Scientist: The target is a phytase-like domain-containing protein from Hymenobacter, possibly just one domain of it: MNGIEFHPDGYLLVAKTDDGSLFKVPLNAPATFTKIATSQNLVGIDGLSLQDVSTLYAVTNSQSKVYRLATTNAFADVAVTGTFETLPQFPTTLARRNDSETYVLYSNLDKLQAQTTPPVSAYTIIKLKFK

The starting design is an 88-residue minibinder: MLSIEEIVELYFLVMDVLKKGKFNPENLIEKIEKIEDDGIYAYLFVFSFKGKIVFVEILIVTDKGEEPSYDEKKISIRFIINSSYKLQ

Predicted complex (target, then binder):
């Protein structure tokens, strides 16, 4: 799985869920992508939402958490500046309307991949409040 | 799985489809459905890309009462590669 977020400075932020890695991918030279350094275990990282040029919100599906990640060096590295529990258990992505409104999506794509219940009937969106 | 370069290629393909409002190009297999709730729009698409089936989940948040914007700054996208999905 790959969460993807556009950065206005001309790169993509790309997550790899399985190992918790996050990449900075220049749009004009994607082969020069770099791994974003972090000490935080981000296994399950999925949907991404950029608040501003230095602040990224990341869902971790298997951890049932949203991390707020901050950079001071254009995503050469990130530090955790906040966490939020995302009950129910398995969030997939998020989006922000503004600084105080964050919405988390719970898609049941595993049910769709098993061709059982249609995912539209199982989609849940909740609003999160950050401290 | 897809390489970083292939992920970027797919991203631009999806964004082009969204900006043109055409969800029936050669690569789009299926639009499964959407959730619309006053400024919150969620879509699930199935694409064929480089011989793989890719699920594309899109979440767009707008001001209440506004139509969805397909500006890349307003869109959250994730890709799921699943070669076991049965096509209709």
């Amino acid at each position: 799985m790959n969460g993807i977020e556009f950065h206005p400075d001309g790169y993509l932020l790309v997550a790899k869920t399985d190992d918790g890695s996050l990449f900075k991918v220049p749009l004009n030279a994607p082969a020069t992508f770099t791994k974003i350094a972090t000490s935080q275990n981000l296994v399950g990282i999925d949907g991404l939402s950029l608040q501003d040029v230095s602040t990224l919100y990341a869902v971790t599906n298997s951890q049932s958490k949203v991390y707020r990640l901050a950079t001071t060096n254009a995503f050469a590295d990130v530090a955790v500046t906040g966490t939020f529990e995302t009950l129910p258990q398995f969030p997939t992505t998020l989006a922000r309307r503004n600084d105080s409104e964050t919405y988390v999506l719970y898609s049941n794509l595993d049910k769709l991949q098993a061709q059982t219940t249609p995912p539209v009937s199982a989609y849940t969106i909740i609003k999160l409040k950050f401290k | 799985m897809l390489s970083i370069e292939e992920i970027v290629e797919l991203y631009f393909l999806v964004m082009d489809v969204l900006k043109k409002g055409k969800f029936n190009p050669e690569n789009l297999i299926e639009k499964i459905e959407k959730i619309e709730d006053d400024g919150i729009y969620a879509y699930l698409f199935v694409f064929s890309f480089k011989g793989k089936i890719v699920f594309v989940e899109i979440l767009i948040v707008t001001d209440k009462g506004e139509e969805p914007s397909y500006d890349e700054k307003k869109i959250s996208i994730r890709f799921i590669i699943n070669s076991s999905y049965k096509l209709q």

All structures and binding outcomes here come from computation, and none is measured.

In the binder's first helix, Y11 touches target I4 and L12, and F12 touches target L27. On its fourth strand, F79 meets target I4 and pairs backbones with target N2. Tell me what Y11->M, F12->I and F79->L do to predicted affinity.

Colleague: They leave it essentially unchanged, so the starting design stays the reference. I12 loses target L27, but M11 and L79 keep their partners, suggesting that neither position strictly needs a ring.

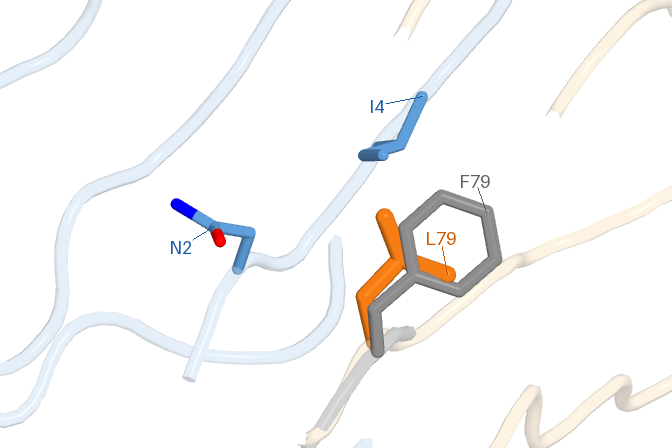
F79->L beside target N2 and I4, with the old side chain gray, the new one orange and the target blue. Each close-up shows one of several predicted models, with close polar atoms joined by dashes; the text counts only contacts that most of the models share.

Scientist: Binder L44, on the second strand, rests against target L109, and loop residue K64 grazes target R97. Do Y11->S, L44->I and K64->P improve predicted binding, or are they a liability?

Colleague: Neither; the variant is neutral. S11 trades tyrosine's partners for target F6, I44 adds target Y123, and P64 settles against target R97. The gains may offset the losses.

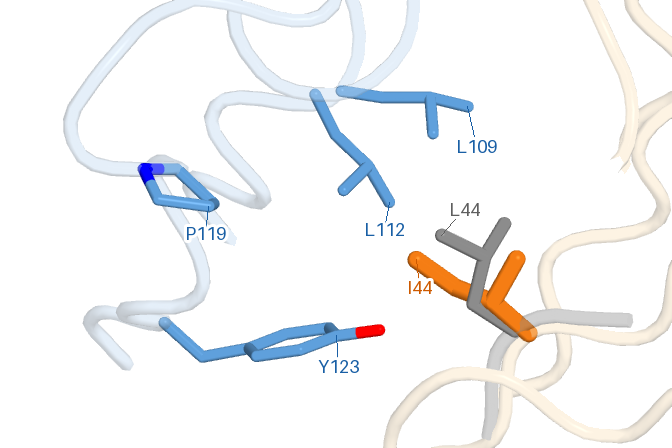
L44->I with target L109, L112, P119 and Y123.

Scientist: E57, on the binder's third strand, hydrogen-bonds to target S107. What does E57->W, together with L44->I, do to modelled affinity?

Colleague: Leaves it about where it was. W57 lies against target Y123, while I44 has no steady contact. Aromatic packing may compensate for the lost hydrogen bond.

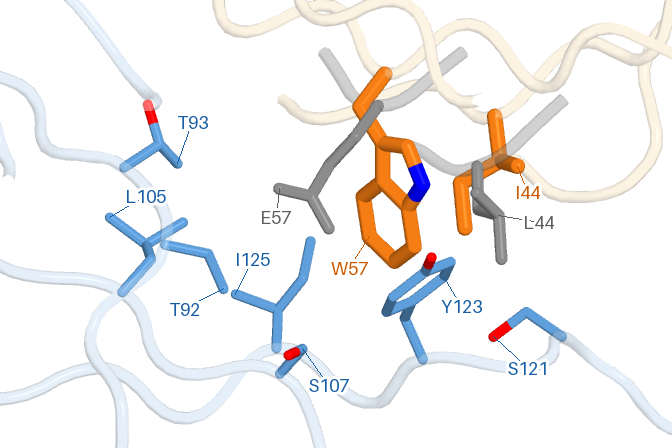
E57->W and L44->I near target L105, S107 and Y123.

Scientist: I7, in the binder's first helix, contacts target N2, I4 and V14. Do I7->K and Y11->D give better predicted affinity than the reference has?

Colleague: No, poorer. K7 reaches only target M1, and D11 keeps only target I4. Charged groups are costly to strip of water, so they probably suit this largely nonpolar patch badly.

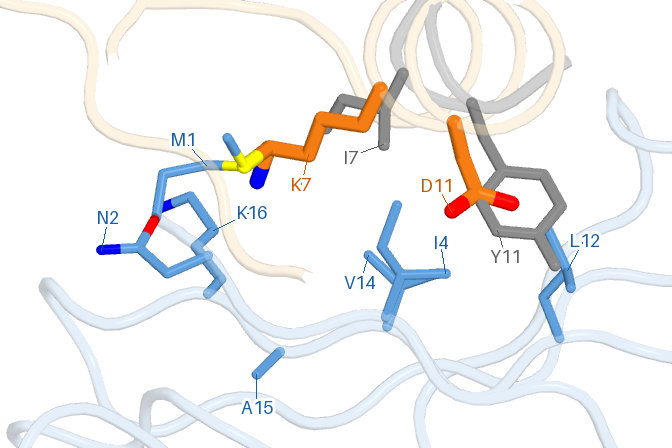
I7->K and Y11->D near target M1, I4, L12 and V14.

Scientist: On the binder's third strand, L59 touches target L94 and A95. The backbone of loop residue T62 bonds to target R97, and helix residue L13 has no steady contact. Tell me the predicted effect of L13->E, L59->Y and T62->D.

Colleague: Affinity is predicted to fall sharply. The variant has no reliable bound arrangement, so its contacts cannot explain why or single out a substitution.

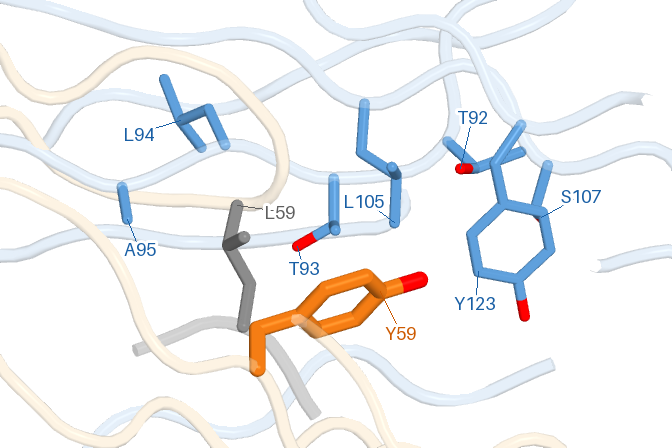
L59->Y, with the variant laid onto the reference pose, near target L94, A95 and L105.

Scientist: Take binder F12, against target L27, and L59, against target L94 and A95. Do F12->R and L59->F help or hurt predicted binding?

Colleague: They improve it, and this variant becomes the reference. R12 hydrogen-bonds to the backbone of target L27. F59 keeps leucine's partners and adds target T93, Y103, L105 and I125. The broader ring plausibly fills this hydrophobic site better, although either substitution could contribute.

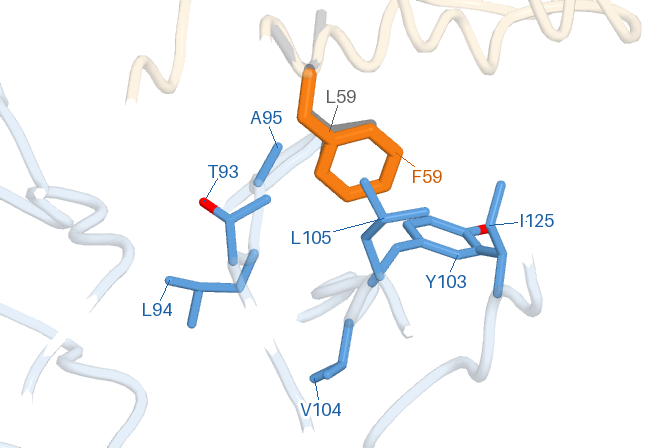
L59->F among target T93, L94, A95, Y103, L105 and I125.

Scientist: Binder A42, on the second strand, touches target Y123, and loop residue E72 lies against target F6. What do A42->M and E72->L do to expected affinity?

Colleague: Very little. M42 extends to target L105 and L72 stays on target F6, while binder K73 loses that ring. Extra hydrophobic surface seems to offer no net gain here.

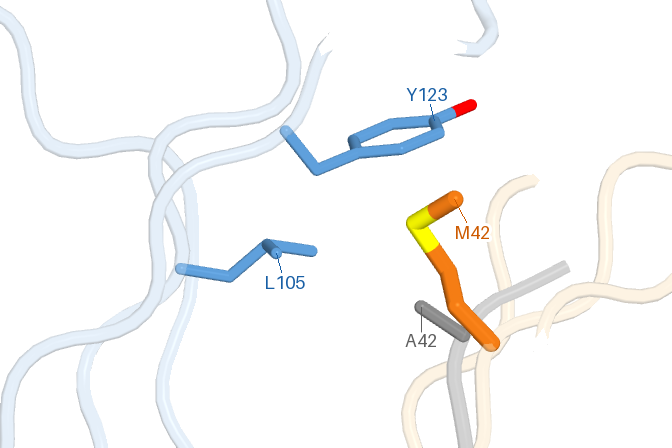
A42->M beside target L105 and Y123.

Scientist: Binder loop residue S84 just brushes target Q115. Does S84->Y, with E72->P beside target F6, give better predicted affinity than the reference?

Colleague: No, about equal. P72 keeps the F6 contact, and Y84 finds no steady partner. Glutamate's charge appears dispensable at 72.

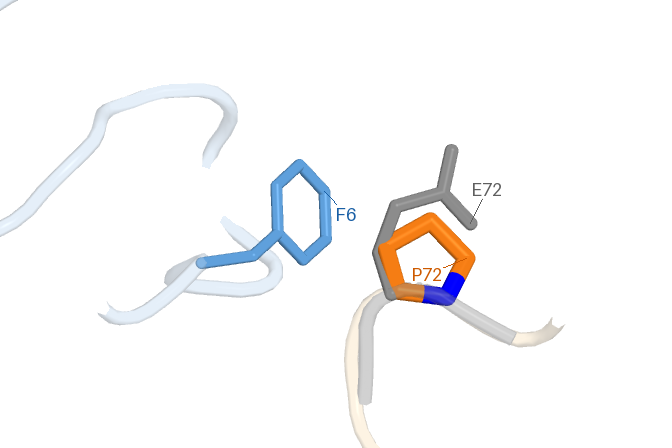
E72->P beside target F6.

Scientist: Binder I7 now touches target I4 and V14, T62 has its backbone bond to target R97, and loop residue S83 has no steady contact. Tell me what I7->H, T62->W and S83->L do to computed affinity.

Colleague: They lower it. H7 hydrogen-bonds to target N2 and keeps I4, but loses V14. W62 retains the backbone bond, and L83 stays uninvolved. Lysine at 7 also lost target V14, so that nonpolar contact may matter, though neither substitution comes alone.

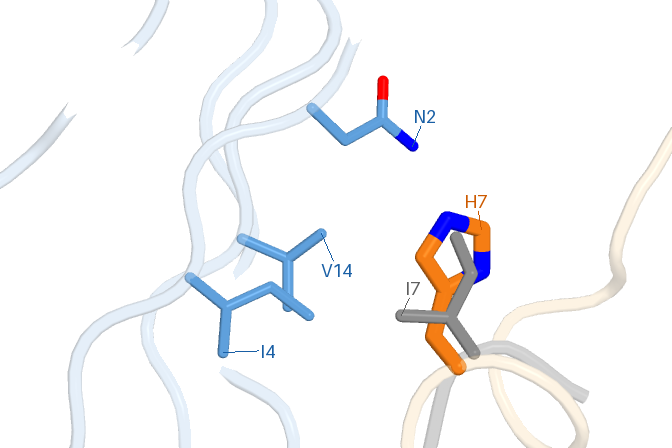
I7->H with target N2, I4 and V14.

Scientist: Binder K64 now leans on target R97, and A42 on target Y123. Are A42->V and K64->Y a predicted improvement or a liability?

Colleague: Neither. V42 adds target L105, and Y64 keeps R97 while hydrogen-bonding to target E101. Binder I80 loses target Q113, which may offset these additions.

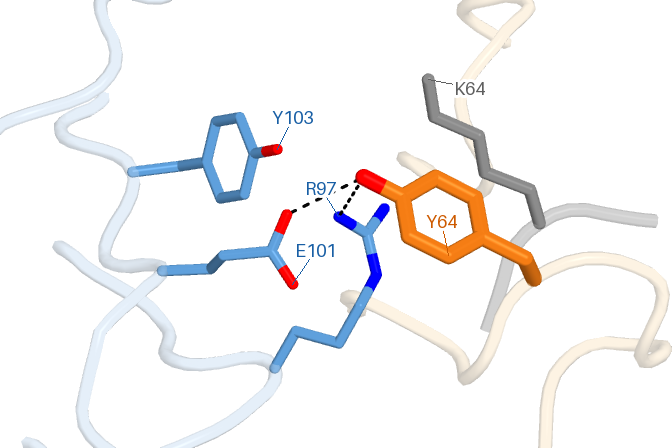
K64->Y with target R97, E101 and Y103.

Scientist: I35, on the binder's first strand, touches target Y123, and L44 touches target L109. What do I35->V and L44->Y do to modelled affinity?

Colleague: Leave it much the same. The shorter V35 loses its contact, while Y44 holds target L109. Position 44 seems to accept quite different shapes.

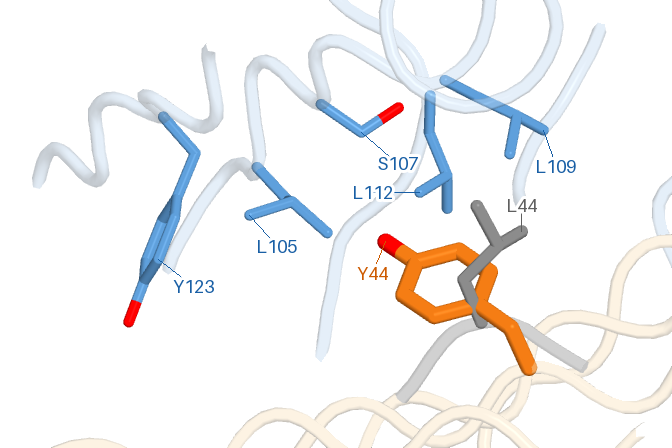
L44->Y near target L109, L112 and Y123.

Scientist: Binder F79 meets target I4 and N2, while S83 has no partner. Do F79->V and S83->R beat the reference in predicted affinity?

Colleague: No, they roughly match it. V79 keeps the backbone bond to target N2 but loses I4, which binder I77 now packs against. R83 makes no steady contact. Strand pairing probably matters more than side-chain size at 79.

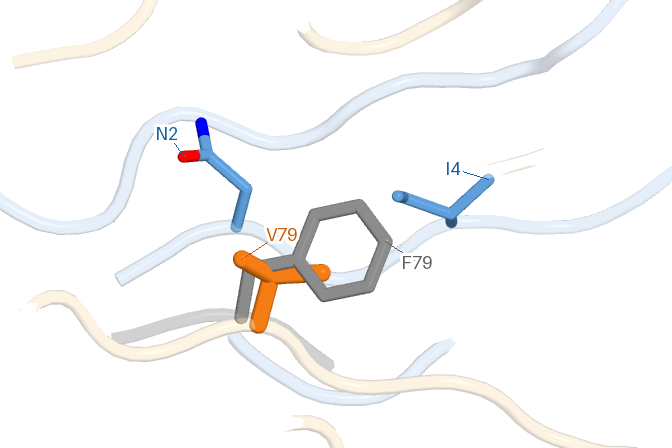
F79->V with target N2 and I4.

Scientist: Binder Y11 sits on target I4 and L12, and I35 on target Y123. Tell me what combining Y11->M and I35->V does to predicted affinity.

Colleague: It lowers it, although each appears in an earlier neutral variant. M11 keeps its partners and adds target F6, while V35 only skims target I125. Binder E5, K73 and I80 lose contacts too. Small losses may accumulate, but the cause is unclear.

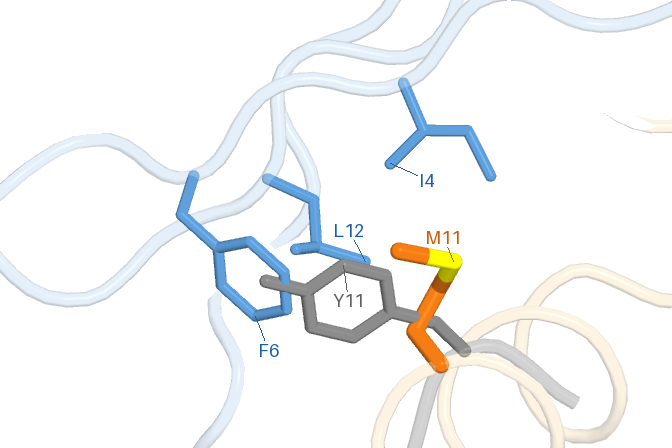
Y11->M with target I4, F6 and L12.

Scientist: F55, on the binder's third strand, covers target L109, L112 and Q113. Does F55->E, paired with Y11->R, improve expected binding or work against it?

Colleague: It's a predicted liability. E55 hydrogen-bonds to target Q113 but gives up both leucines, and R11 retains only target L12. One polar bond probably cannot replace hydrophobic packing at two sites.

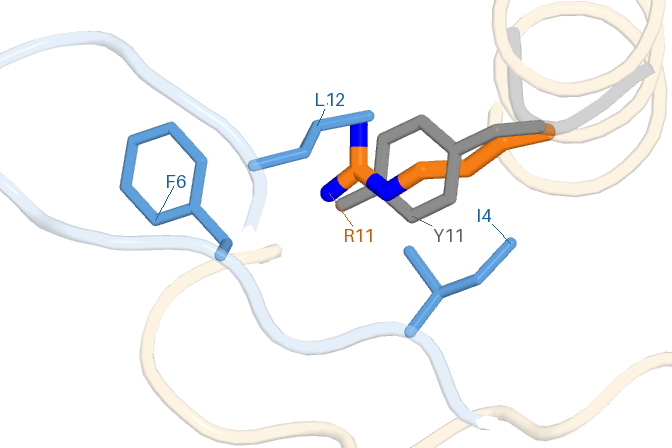
Y11->R with target I4, F6 and L12.

Scientist: On the binder's second strand, I40 touches target Y103 and I125. R12 bonds to target L27, and E72 meets target F6. What do R12->F, I40->W and E72->M do to computed affinity?

Colleague: Reduce it. All three keep their partners, but F12 replaces the hydrogen bond with packing, and binder E57 and K73 each lose a contact. The missing bond or tryptophan's bulk could be responsible.

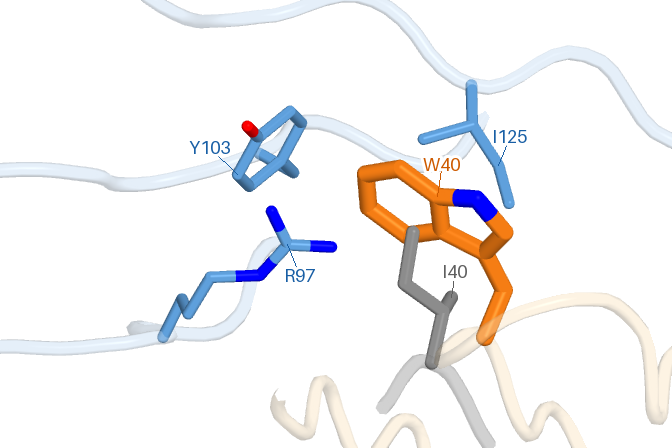
I40->W near target R97, Y103 and I125.

Scientist: On the binder's fourth strand, I77 pairs backbones with target I4. E72 touches target F6, and S84 grazes target Q115. Do E72->P, I77->L and S84->N give better predicted affinity than the reference?

Colleague: Yes, better, and all three carry forward into the new reference. L77 keeps the backbone bond and also packs against target I4. P72 stays on target F6, N84 has no steady contact, and binder Y11 gains target L27. Since P72 appears in a neutral variant, leucine's fit is a plausible explanation, though it isn't isolated.

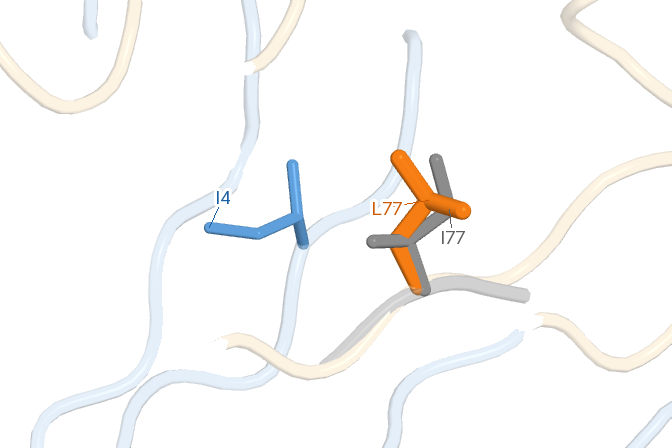
I77->L beside target I4.

Scientist: Binder R12 bonds to target L27, F59 fills the site around target A95 and L105, and loop residue K86 has no steady partner. Tell me the predicted effect of R12->K, F59->Y and K86->E.

Colleague: Affinity is predicted to hold about level. K12 preserves the hydrogen bond, and E86 stays uninvolved. Y59 shifts to target T93, L105 and Y123. Tyrosine can apparently fit here, so it may not explain the sharp drop in the earlier L59->Y variant.

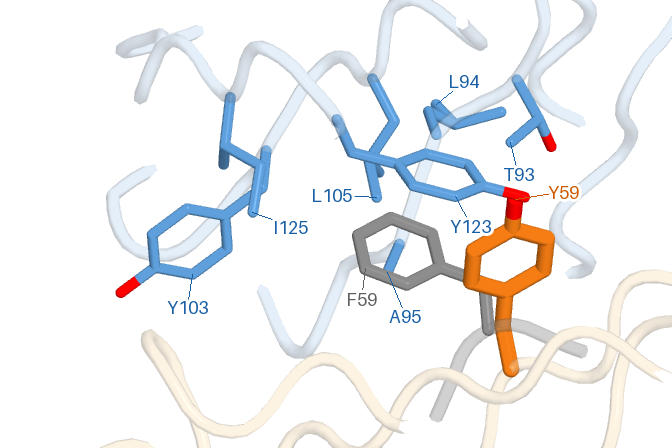
F59->Y among target T93, L94, A95, L105 and Y123.

Scientist: In the binder, helix residue I4 touches target V25 and F33, and first-strand residue I32 barely reaches target L112. Do I4->V and I32->F help or hinder modelled binding?

Colleague: Neither. V4 keeps both partners and adds target P30. F32 reaches target Y123 and I125, but binder I35 loses I125, so the packing may simply be redistributed.

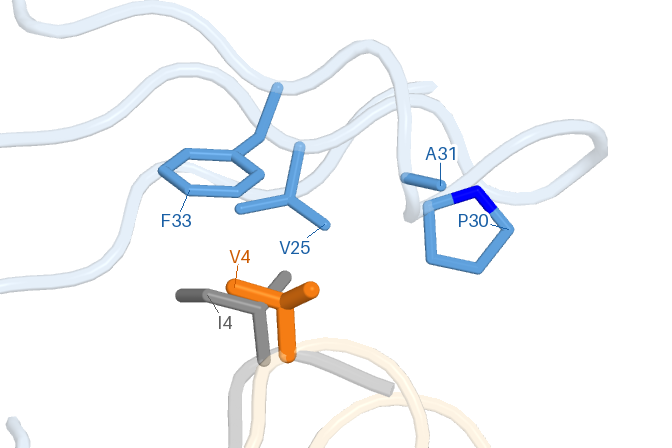
I4->V with target V25, P30, A31 and F33.

Scientist: Binder Y11 now touches target I4, L12 and L27, and first-strand residue E33 touches target Y123. What do Y11->K and E33->K do to predicted affinity?

Colleague: Reduce it greatly. K11 loses target L27, and K33 moves to target S121. Binder R12 also loses its hydrogen bond, and V8 loses target P30. A charge at 11 may unsettle the helix's contacts, though the charge reversal at 33 could contribute.

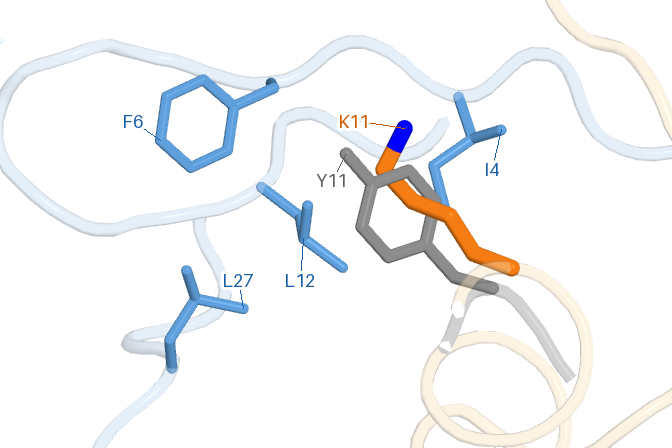
Y11->K with target I4, F6, L12 and L27.

Scientist: Which design comes out best overall?

Colleague: The one carrying F12->R, L59->F, E72->P, I77->L and S84->N. It has a confidently modelled interface and is predicted to bind far better than the start: MLSIEEIVELYRLVMDVLKKGKFNPENLIEKIEKIEDDGIYAYLFVFSFKGKIVFVEIFIVTDKGEEPSYDPKKISLRFIINSNYKLQ

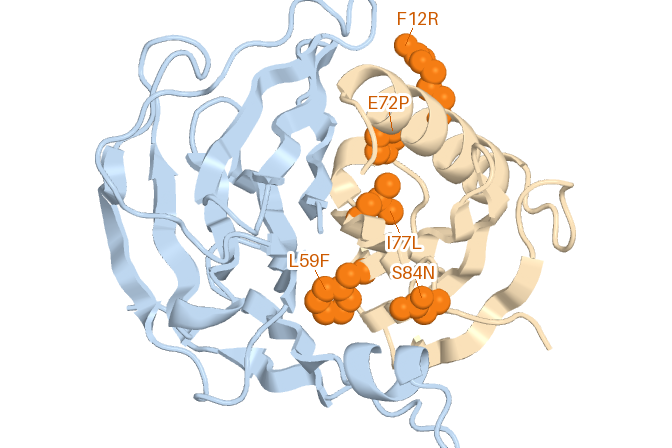
The final complex, with the target pale blue, the binder pale orange and side chains that differ from the start as orange spheres.

Scientist: So what does this target want from a binder?

Colleague: The predictions favor a strand that pairs with target I4 and N2 through binder positions 77 and 79, with leucine at 77. Between them, binder R78 forms a salt bridge with target D46, though no variant tests it.

On the helix, they favor hydrophobic side chains at 4 and 7, tyrosine at 11, and arginine or lysine at 12 to reach the backbone of target L27. On the sheet, they favor an aromatic ring at 59 near target L105, with F55 against target L109 and I40 against target Y103 and I125. Binder positions 42, 44, 64 and 72 look permissive, and added contacts there bring no clear gain.

Avoid charge at 11, polar replacements at 7 or 55, and perhaps extra bulk at 40. Every variant with one of these has poorer predicted binding, although each also carries other substitutions.